Client: The target is a cytochrome c domain-containing protein from Ponticaulis sp.

Target sequence: MKQVYRFMIMALAATLLTACSGGDSEEARLERTLTLMNDELDPATDGIWQHSGWELTEEGEVSLFPKTDEEWAAMAEAADEVIAVTRKLQSEEYSGGDEEWIAIAESVIVFAGEAKEAAIAQDEDGVFESGGDIYRACRACHQRYAPGMRQDG

Starting minibinder: QTYSSMIKIPAIIGGREATLYYLEDYEDALDLARELAAREDVERAIPKPTKFYPYRVTAFYKQ

Predicted structure:
């Protein structure tokens, strides 16, 4: 009586676990996305944000932007990497075909493209402006899809 | 309030007294940085785009 129900429950749970392991859940996609963000997207955006800005004193301003052609090219490369990684986010593997997700990711690509153009032109103001635009596009996706990053409060 | 959506947070950075200002607009961030850098008690002001807010201005005070 109770032993039969326990065996049936365990067999049913085992069957359900096997079925669950065969699908691609929303949780699995979000975990893959977090890994991509940490391993690829964050380092790429740091290649723009960490090398931007000014230091202003009463005596004047000092640029924190790249100083050499090679450093400016590295920033343009970082912008290209933002684009490439964000294209991965648009694929079925990450987006699950969600049209809003894909559209928000497209805005990241647009603003990263503007950062790339500004870096090629060595345009400090253009990089500064587009750097904030990239953040806002990232925030839009995070606010919609990433409760753990927004805090579930 | 002269600046839209500004968040002001006191901080200690590298043992130095500072204030972090977070702003949505890049022109507001640049204007604030210039205003802060002109203050007698401010050593330097540093506007940057960031990972956690569109723009941050960090003001370090004279020792």
């Amino acid at each position: 009586m109770k032993q039969v129900y326990r065996f049936m429950i365990m067999a049913l749970a085992a069957t359900l676990l096997t079925a669950c392991s065969g699908g691609d859940s929303e949780e699995a996609r979000l975990e893959r996305t977090l890994t991509l963000m940490n391993d690829e997207l964050d380092p790429a955006t740091d290649g723009i944000w960490q090398h931007s800005g000014w230091e202003l004193t009463e005596e004047g301003e000092v640029s924190l932007f790249p100083k050499t052609d090679e450093e400016w090219a590295a920033m343009a490369e970082a912008a290209d990497e933002v684009i490439a990684v964000t294209r991965k986010l648009q694929s079925e593997e990450y987006s699950g075909g969600d049209e809003e997700w894909i559209a928000i990711a497209e805005s990241v690509i647009v603003f990263a493209g503007e950062a790339k153009e500004a870096a090629i032109a060595q345009d400090e103001d253009g990089v500064f402006e587009s750097g904030g635009d990239i953040y806002r596009a990232c925030r839009a996706c995070h606010q919609r899809y990433a409760p753990g990053m927004r805090q579930d409060g | 309030q002269t600046y839209s959506s500004m968040i002001k947070i006191p901080a200690i950075i590298g043992g130095r007294e500072a204030t972090l200002y977070y702003l949505e607009d890049y022109e507001d961030a640049l204007d604030l940085a210039r205003e802060l850098a002109a203050r007698e008690d401010v050593e330097r002001a540093i506007p940057k785009p960031t990972k956690f807010y569109p723009y941050r201005v960090t003001a370090f005070y004279k020792q």

Consultant: All structures and binding outcomes discussed here come from computation, not measurement.

Client: What does P47L do to the binder?

Consultant: P47, in strand 3, forms a backbone hydrogen bond with the target's W54 and rests against its W54, L56 and F128. With leucine, predicted affinity falls, so the starting design remains the template, the best so far on which substitutions are made. L47 keeps the hydrogen bond but leaves L56, and the binder's L30 loses W54 and F128. The larger side chain probably crowds helix 1 off this aromatic patch.

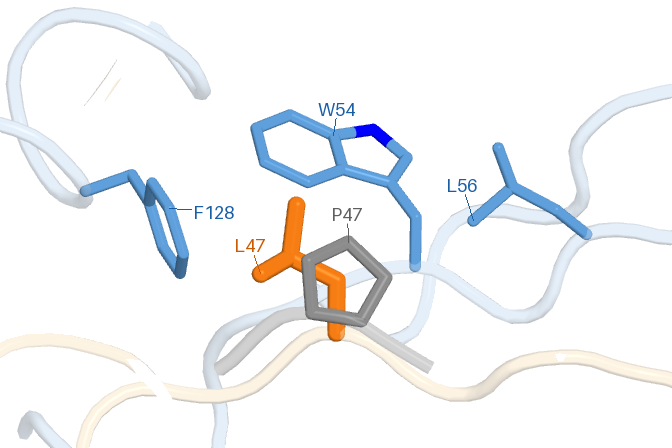
P47L beside the target's W54, L56 and F128, with the old side chain gray, the new one orange and target residues blue. The close-ups each come from a single predicted structure, whose polar contacts are dashed; the text goes by what most predictions agree on, which may be fewer bonds.

Client: And A45V, in the same strand?

Consultant: A45 pairs its backbone with that of the target's L56. Predicted affinity is essentially unchanged, and the template stays. Valine keeps the pairing, while nearby contacts merely shuffle. A bond made through the backbone seems to gain little from a larger side chain.

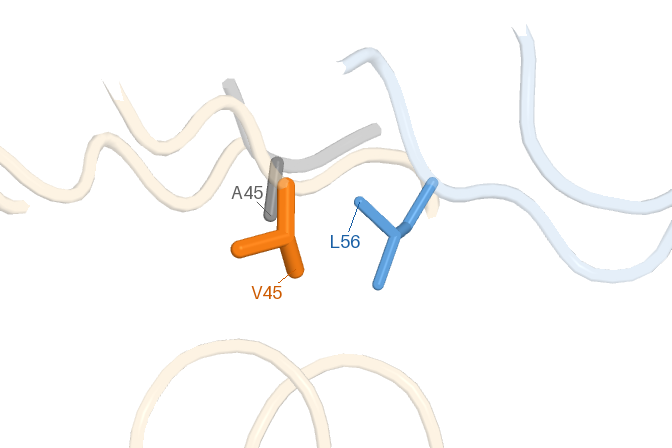
A45V with the target's L56.

Client: How about E24D+P47D?

Consultant: E24, in a binder loop, has a backbone hydrogen bond to the target's R136 and a salt bridge with R139, while P47 sits on the W54, L56 and F128 patch. Predicted binding is much weaker, and no reliable pose emerges. Burying a charge at position 47 could be costly, and the shorter D24 might not reach R139, but the two effects cannot be separated.

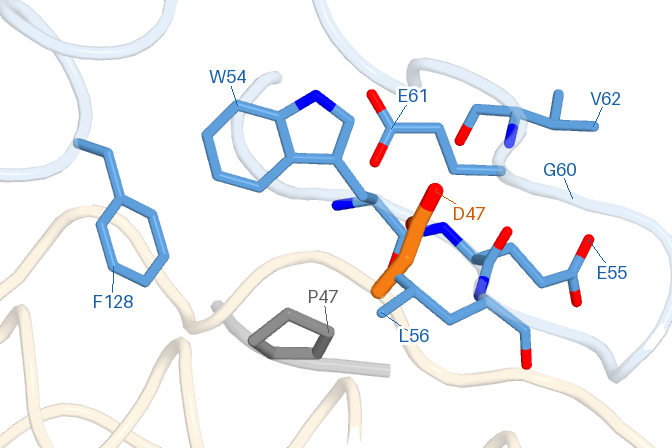
P47D overlaid on the template's pose, near the target's W54, L56 and F128.

Client: What happens with A33M+P49A?

Consultant: A33, in helix 1, only grazes the target's L56. P49, in the loop after strand 3, nestles among the target's W49, S52, F128 and G131. Predicted affinity decreases sharply, and the binder's placement becomes uncertain. Methionine adds bulk at one spot and alanine removes nonpolar surface at another, so either could be responsible.

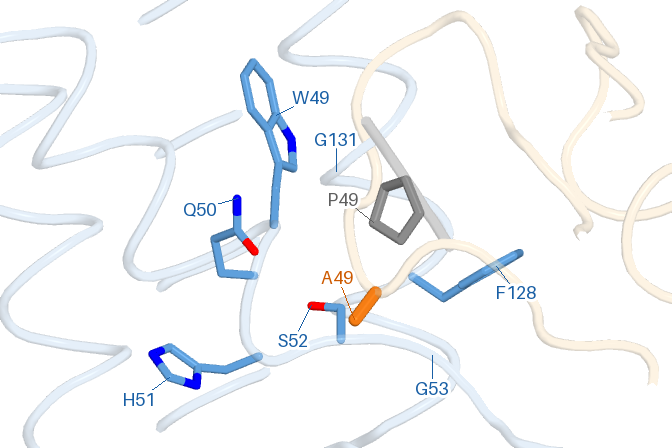
P49A superimposed on the template's pose, among the target's W49, S52, F128 and G131.

Client: What about A33M alone?

Consultant: This changes only the alanine at the edge of the target's L56. The design is far inferior by the score, again without a trustworthy pose. A33M is therefore enough to do the damage, and the cost of P49A remains unknown. There may be no room for a long side chain between helix 1 and the target.

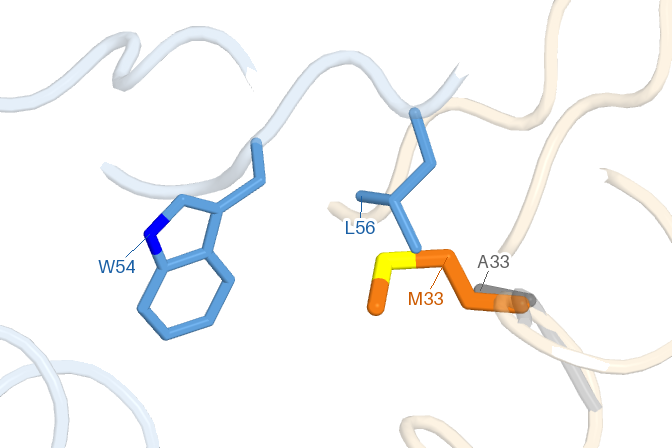
A33M overlaid on the template's pose, next to the target's W54 and L56.

Client: How does Y26L+E43D fare?

Consultant: Y26, in helix 1, lies against the target's F128 and E129, and E43, in strand 3, brushes L56 and T57. Predicted affinity falls steeply. L26 touches the same target residues as the tyrosine, and D43 just reaches T57. Elsewhere, the binder's R34 leaves L56, and its Y55 loses a hydrogen bond to the F128 backbone. The aromatic ring may help seat Y55, though neither substitution is isolated.

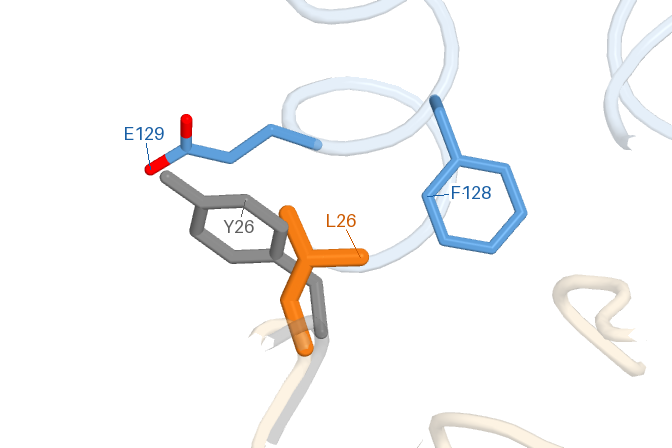
Y26L against the target's F128 and E129.

Client: What does Y55W do?

Consultant: Y55, in strand 4, lies along the target's helix at F128, E129 and G132 and hydrogen-bonds to the backbone there. With tryptophan, predicted binding is far weaker, and the complex cannot be modelled with confidence. Tryptophan lacks the hydroxyl and is bulkier, so it probably cannot reproduce the close fit that the target's glycine allows.

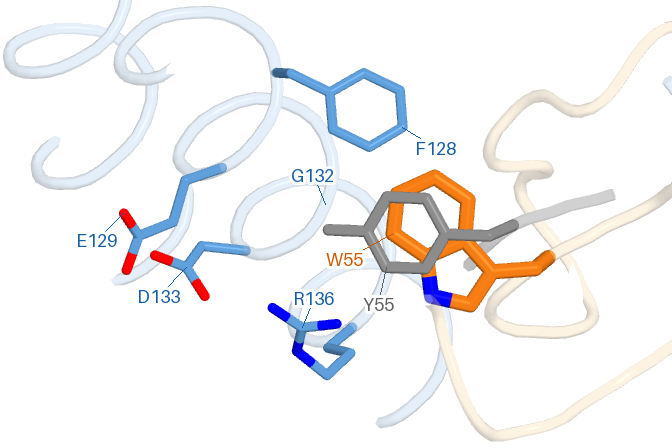
Y55W near the target's F128, E129 and G132.

Client: And R34F+R44M?

Consultant: R34, in helix 1, leans on the target's L56, and R44, in strand 3, lies against E55 and forms a salt bridge with it. Predicted affinity decreases greatly, leaving no dependable pose. The pair removes positive charge facing an acidic stretch of the target and adds a rigid ring to the helix. Either might matter.

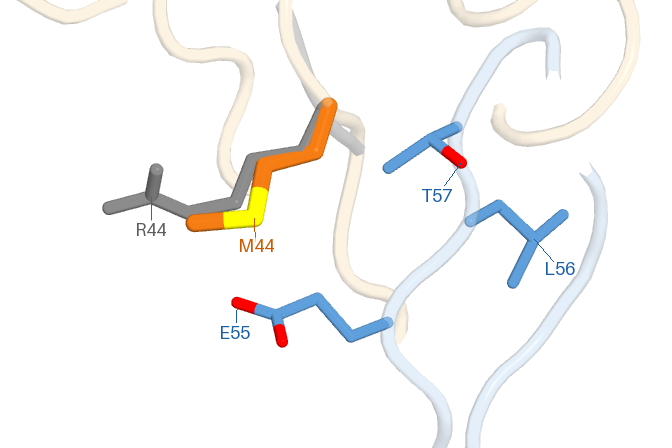
R44M superimposed on the template's pose, beside the target's E55, L56 and T57.

Client: What comes of L30K+F52K?

Consultant: L30, in helix 1, contacts the target's W54 and F128, and the loop residue F52 makes a backbone hydrogen bond to Y135. Predicted affinity rises, and this design becomes the template. K30 still lies against both rings and adds a salt bridge with the target's D125. K52 keeps the backbone bond, while the binder's P54 loses touch with G132. Lysine plausibly suits position 30 because its carbon chain covers aromatic surface while its tip reaches an acid, but F52K may contribute too.

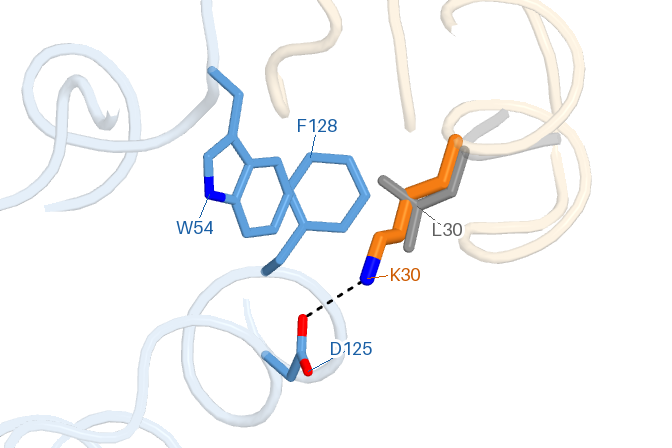
L30K with the target's W54, D125 and F128.

Client: What about P54S on that template?

Consultant: The binder's P54 sits in a loop against the target's Y135 and R136. Serine makes the design inferior by the score, so proline stays. S54 hydrogen-bonds to R136 but gives up the packing. An exposed hydrogen bond competes with water and probably cannot repay the lost ring contact and loop rigidity.

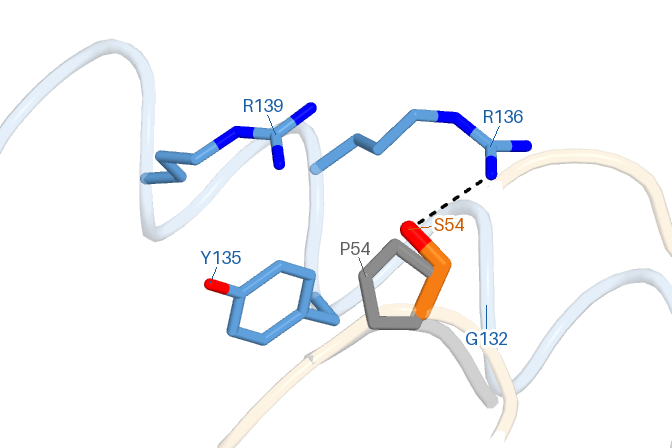
P54S near the target's Y135 and R136.

Client: How does P49L turn out?

Consultant: P49 occupies the hollow lined by the target's W49, S52, F128 and G131. Predicted binding is stronger, and P49L joins L30K+F52K in the template. Leucine touches the same residues and adds a backbone hydrogen bond with S52, while the binder's Y53 gains a backbone hydrogen bond to Y135. These appear to outweigh P47 losing F128 and K48 losing its bond to S52. Unlike proline, leucine has a backbone NH to donate, and it may fill the hollow better.

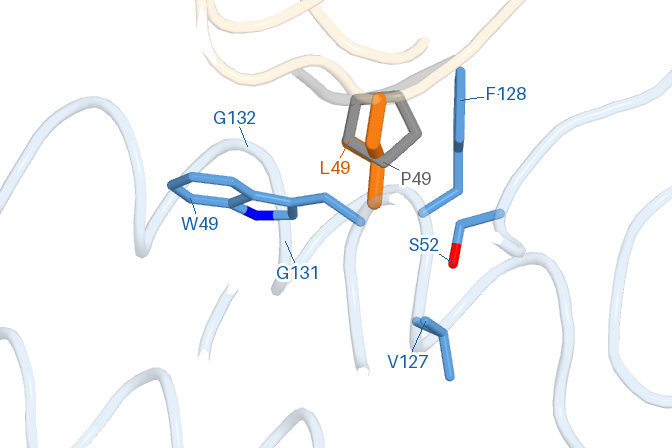
P49L among the target's W49, S52, F128 and G131.

Client: What does A37L+R44S do?

Consultant: A37, in helix 1, touches the target's L56 and T57, and R44 has its salt bridge with E55. Predicted affinity holds about level, and neither substitution is kept. L37 contacts the same residues, S44 only skims E55 through T57, and the binder's R34 leaves L56. The salt bridge may be dispensable, or leucine may offset its loss.

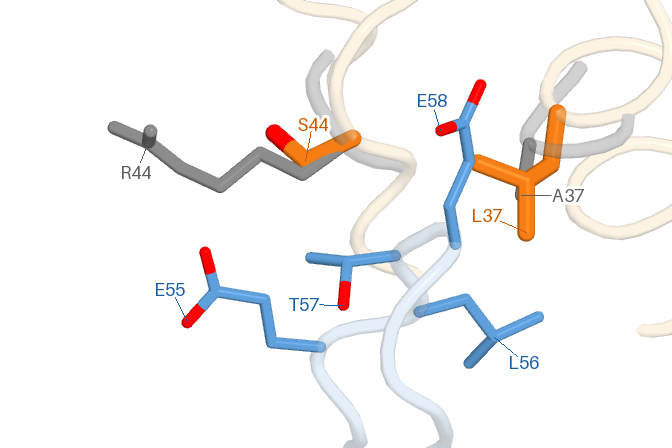
A37L+R44S along the target's E55, L56 and T57.

Client: And A37L+P47L?

Consultant: A37 borders the target's L56 and T57, while P47 now contacts W54 and L56 and keeps its backbone bond to W54. Predicted affinity falls a long way. L37 retains the alanine's contacts, but L47 trades L56 for F128. In the binder's helix 1, A29 loses F128, and K30 loses both W54 and F128. This resembles the earlier crowding by L47, perhaps worsened by a second leucine near L56.

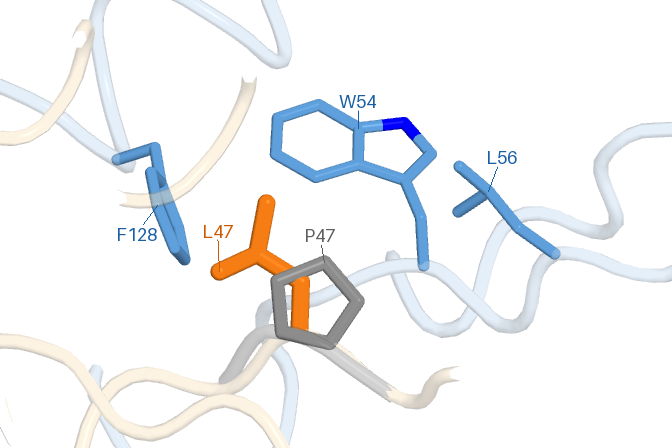
P47L beside the target's W54, L56 and F128.

Client: What happens with K48R?

Consultant: K48, in strand 3, hydrogen-bonds to the backbone of the target's W49 and Q50. Predicted binding is much the same, so lysine stays. Arginine keeps the bond to Q50 and reaches the target's L64, but the bond to W49 disappears, as does the one between the binder's L49 and the target's S52. The gains and losses seem to cancel.

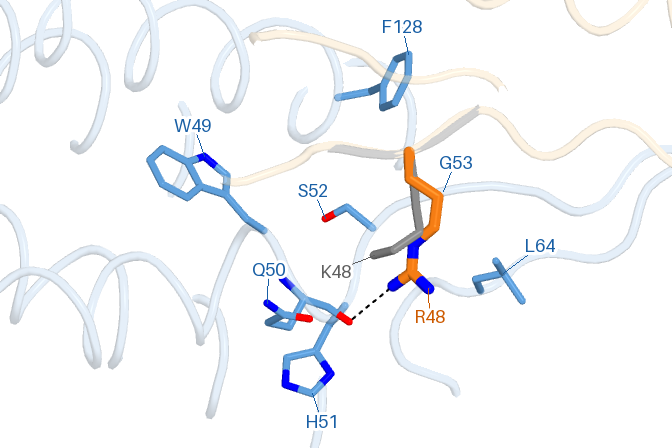
K48R near the target's W49, Q50, S52 and L64.

Client: How does P47L do alone on the current template?

Consultant: Here P47 rests on the target's W54 and L56, with the binder's K30 and L49 sharing the neighboring F128. Predicted affinity decreases. L47 again shifts from L56 to F128, the binder's A29 and K30 lose that ring, and L49 loses its backbone bond with S52. The binder's Y26 gains a hydrogen bond to the target's D125, evidently without making up the difference. The drop is smaller than with A37L included, suggesting that A37L adds to the strain in that pair.

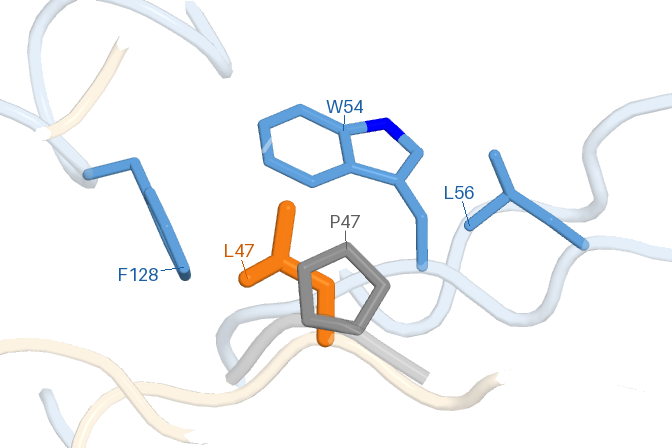
P47L with the target's W54, L56 and F128.

Client: What about P47L+K48R?

Consultant: P47 covers the target's W54 and L56, and K48 bonds to its backbone at W49 and Q50. The pair is inferior by the score, and the template stands. R48 bonds to the backbone of Q50 and S52 and touches L64, and the binder's R34 gains a salt bridge with the target's E61. Yet L47 again takes F128 from A29 and K30, and L49 loses its bond with S52. Arginine apparently cannot offset the crowding.

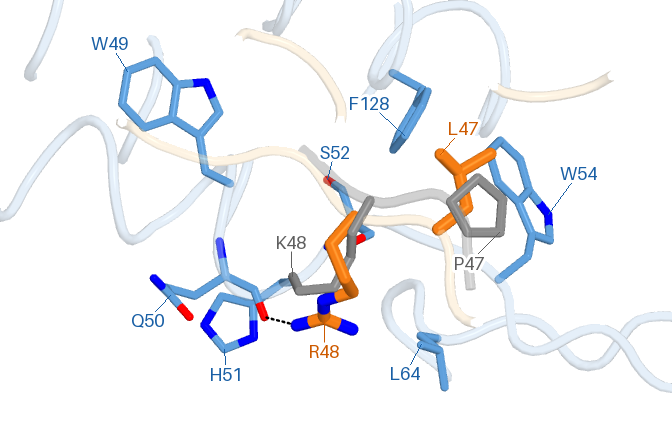
P47L+K48R near the target's Q50, S52, W54, L64 and F128.

Client: Which design is best overall?

Consultant: The one carrying L30K+P49L+F52K. Its predicted binding is far stronger than the starting design's, and its interface is modelled with confidence.

Final sequence: QTYSSMIKIPAIIGGREATLYYLEDYEDAKDLARELAAREDVERAIPKLTKKYPYRVTAFYKQ

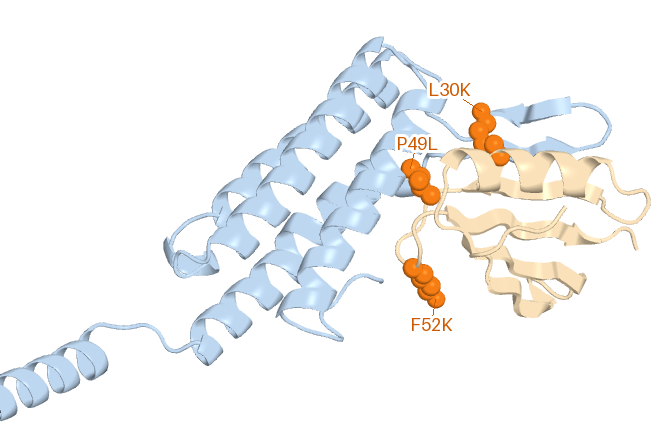
The whole final complex, with the target pale blue, the binder pale orange and side chains that differ from the start as orange spheres.

Client: So what does this target want from a binder?

Consultant: The predictions favor a binder that pairs its backbone with the target's S52, W54 and L56, through positions 49, 47 and 45, and closely covers the nonpolar surface around W54 and F128. They favor compact proline at 47, a small residue at 33, leucine at 49, proline at 54, and tyrosine at 55 for its hydrogen bonding to the target's helix. Lysine at 30, reaching the target's D125, is favored together with lysine at 52, and Y26 is worth keeping, though the evidence for these comes from paired substitutions.

Position 45 accepts alanine or valine, and 48 accepts lysine or arginine. Charged binder residues line the rim, with E24, R44, K51 and K62 meeting the target's R139, E55, D46 and E58, but their individual worth is unproven. The predictions argue against extra bulk at 33, 47 or 55, against trading the ring at 54 for a small polar side chain, and, less certainly, against an acid at 47 or stripping both R34 and R44 of their charge.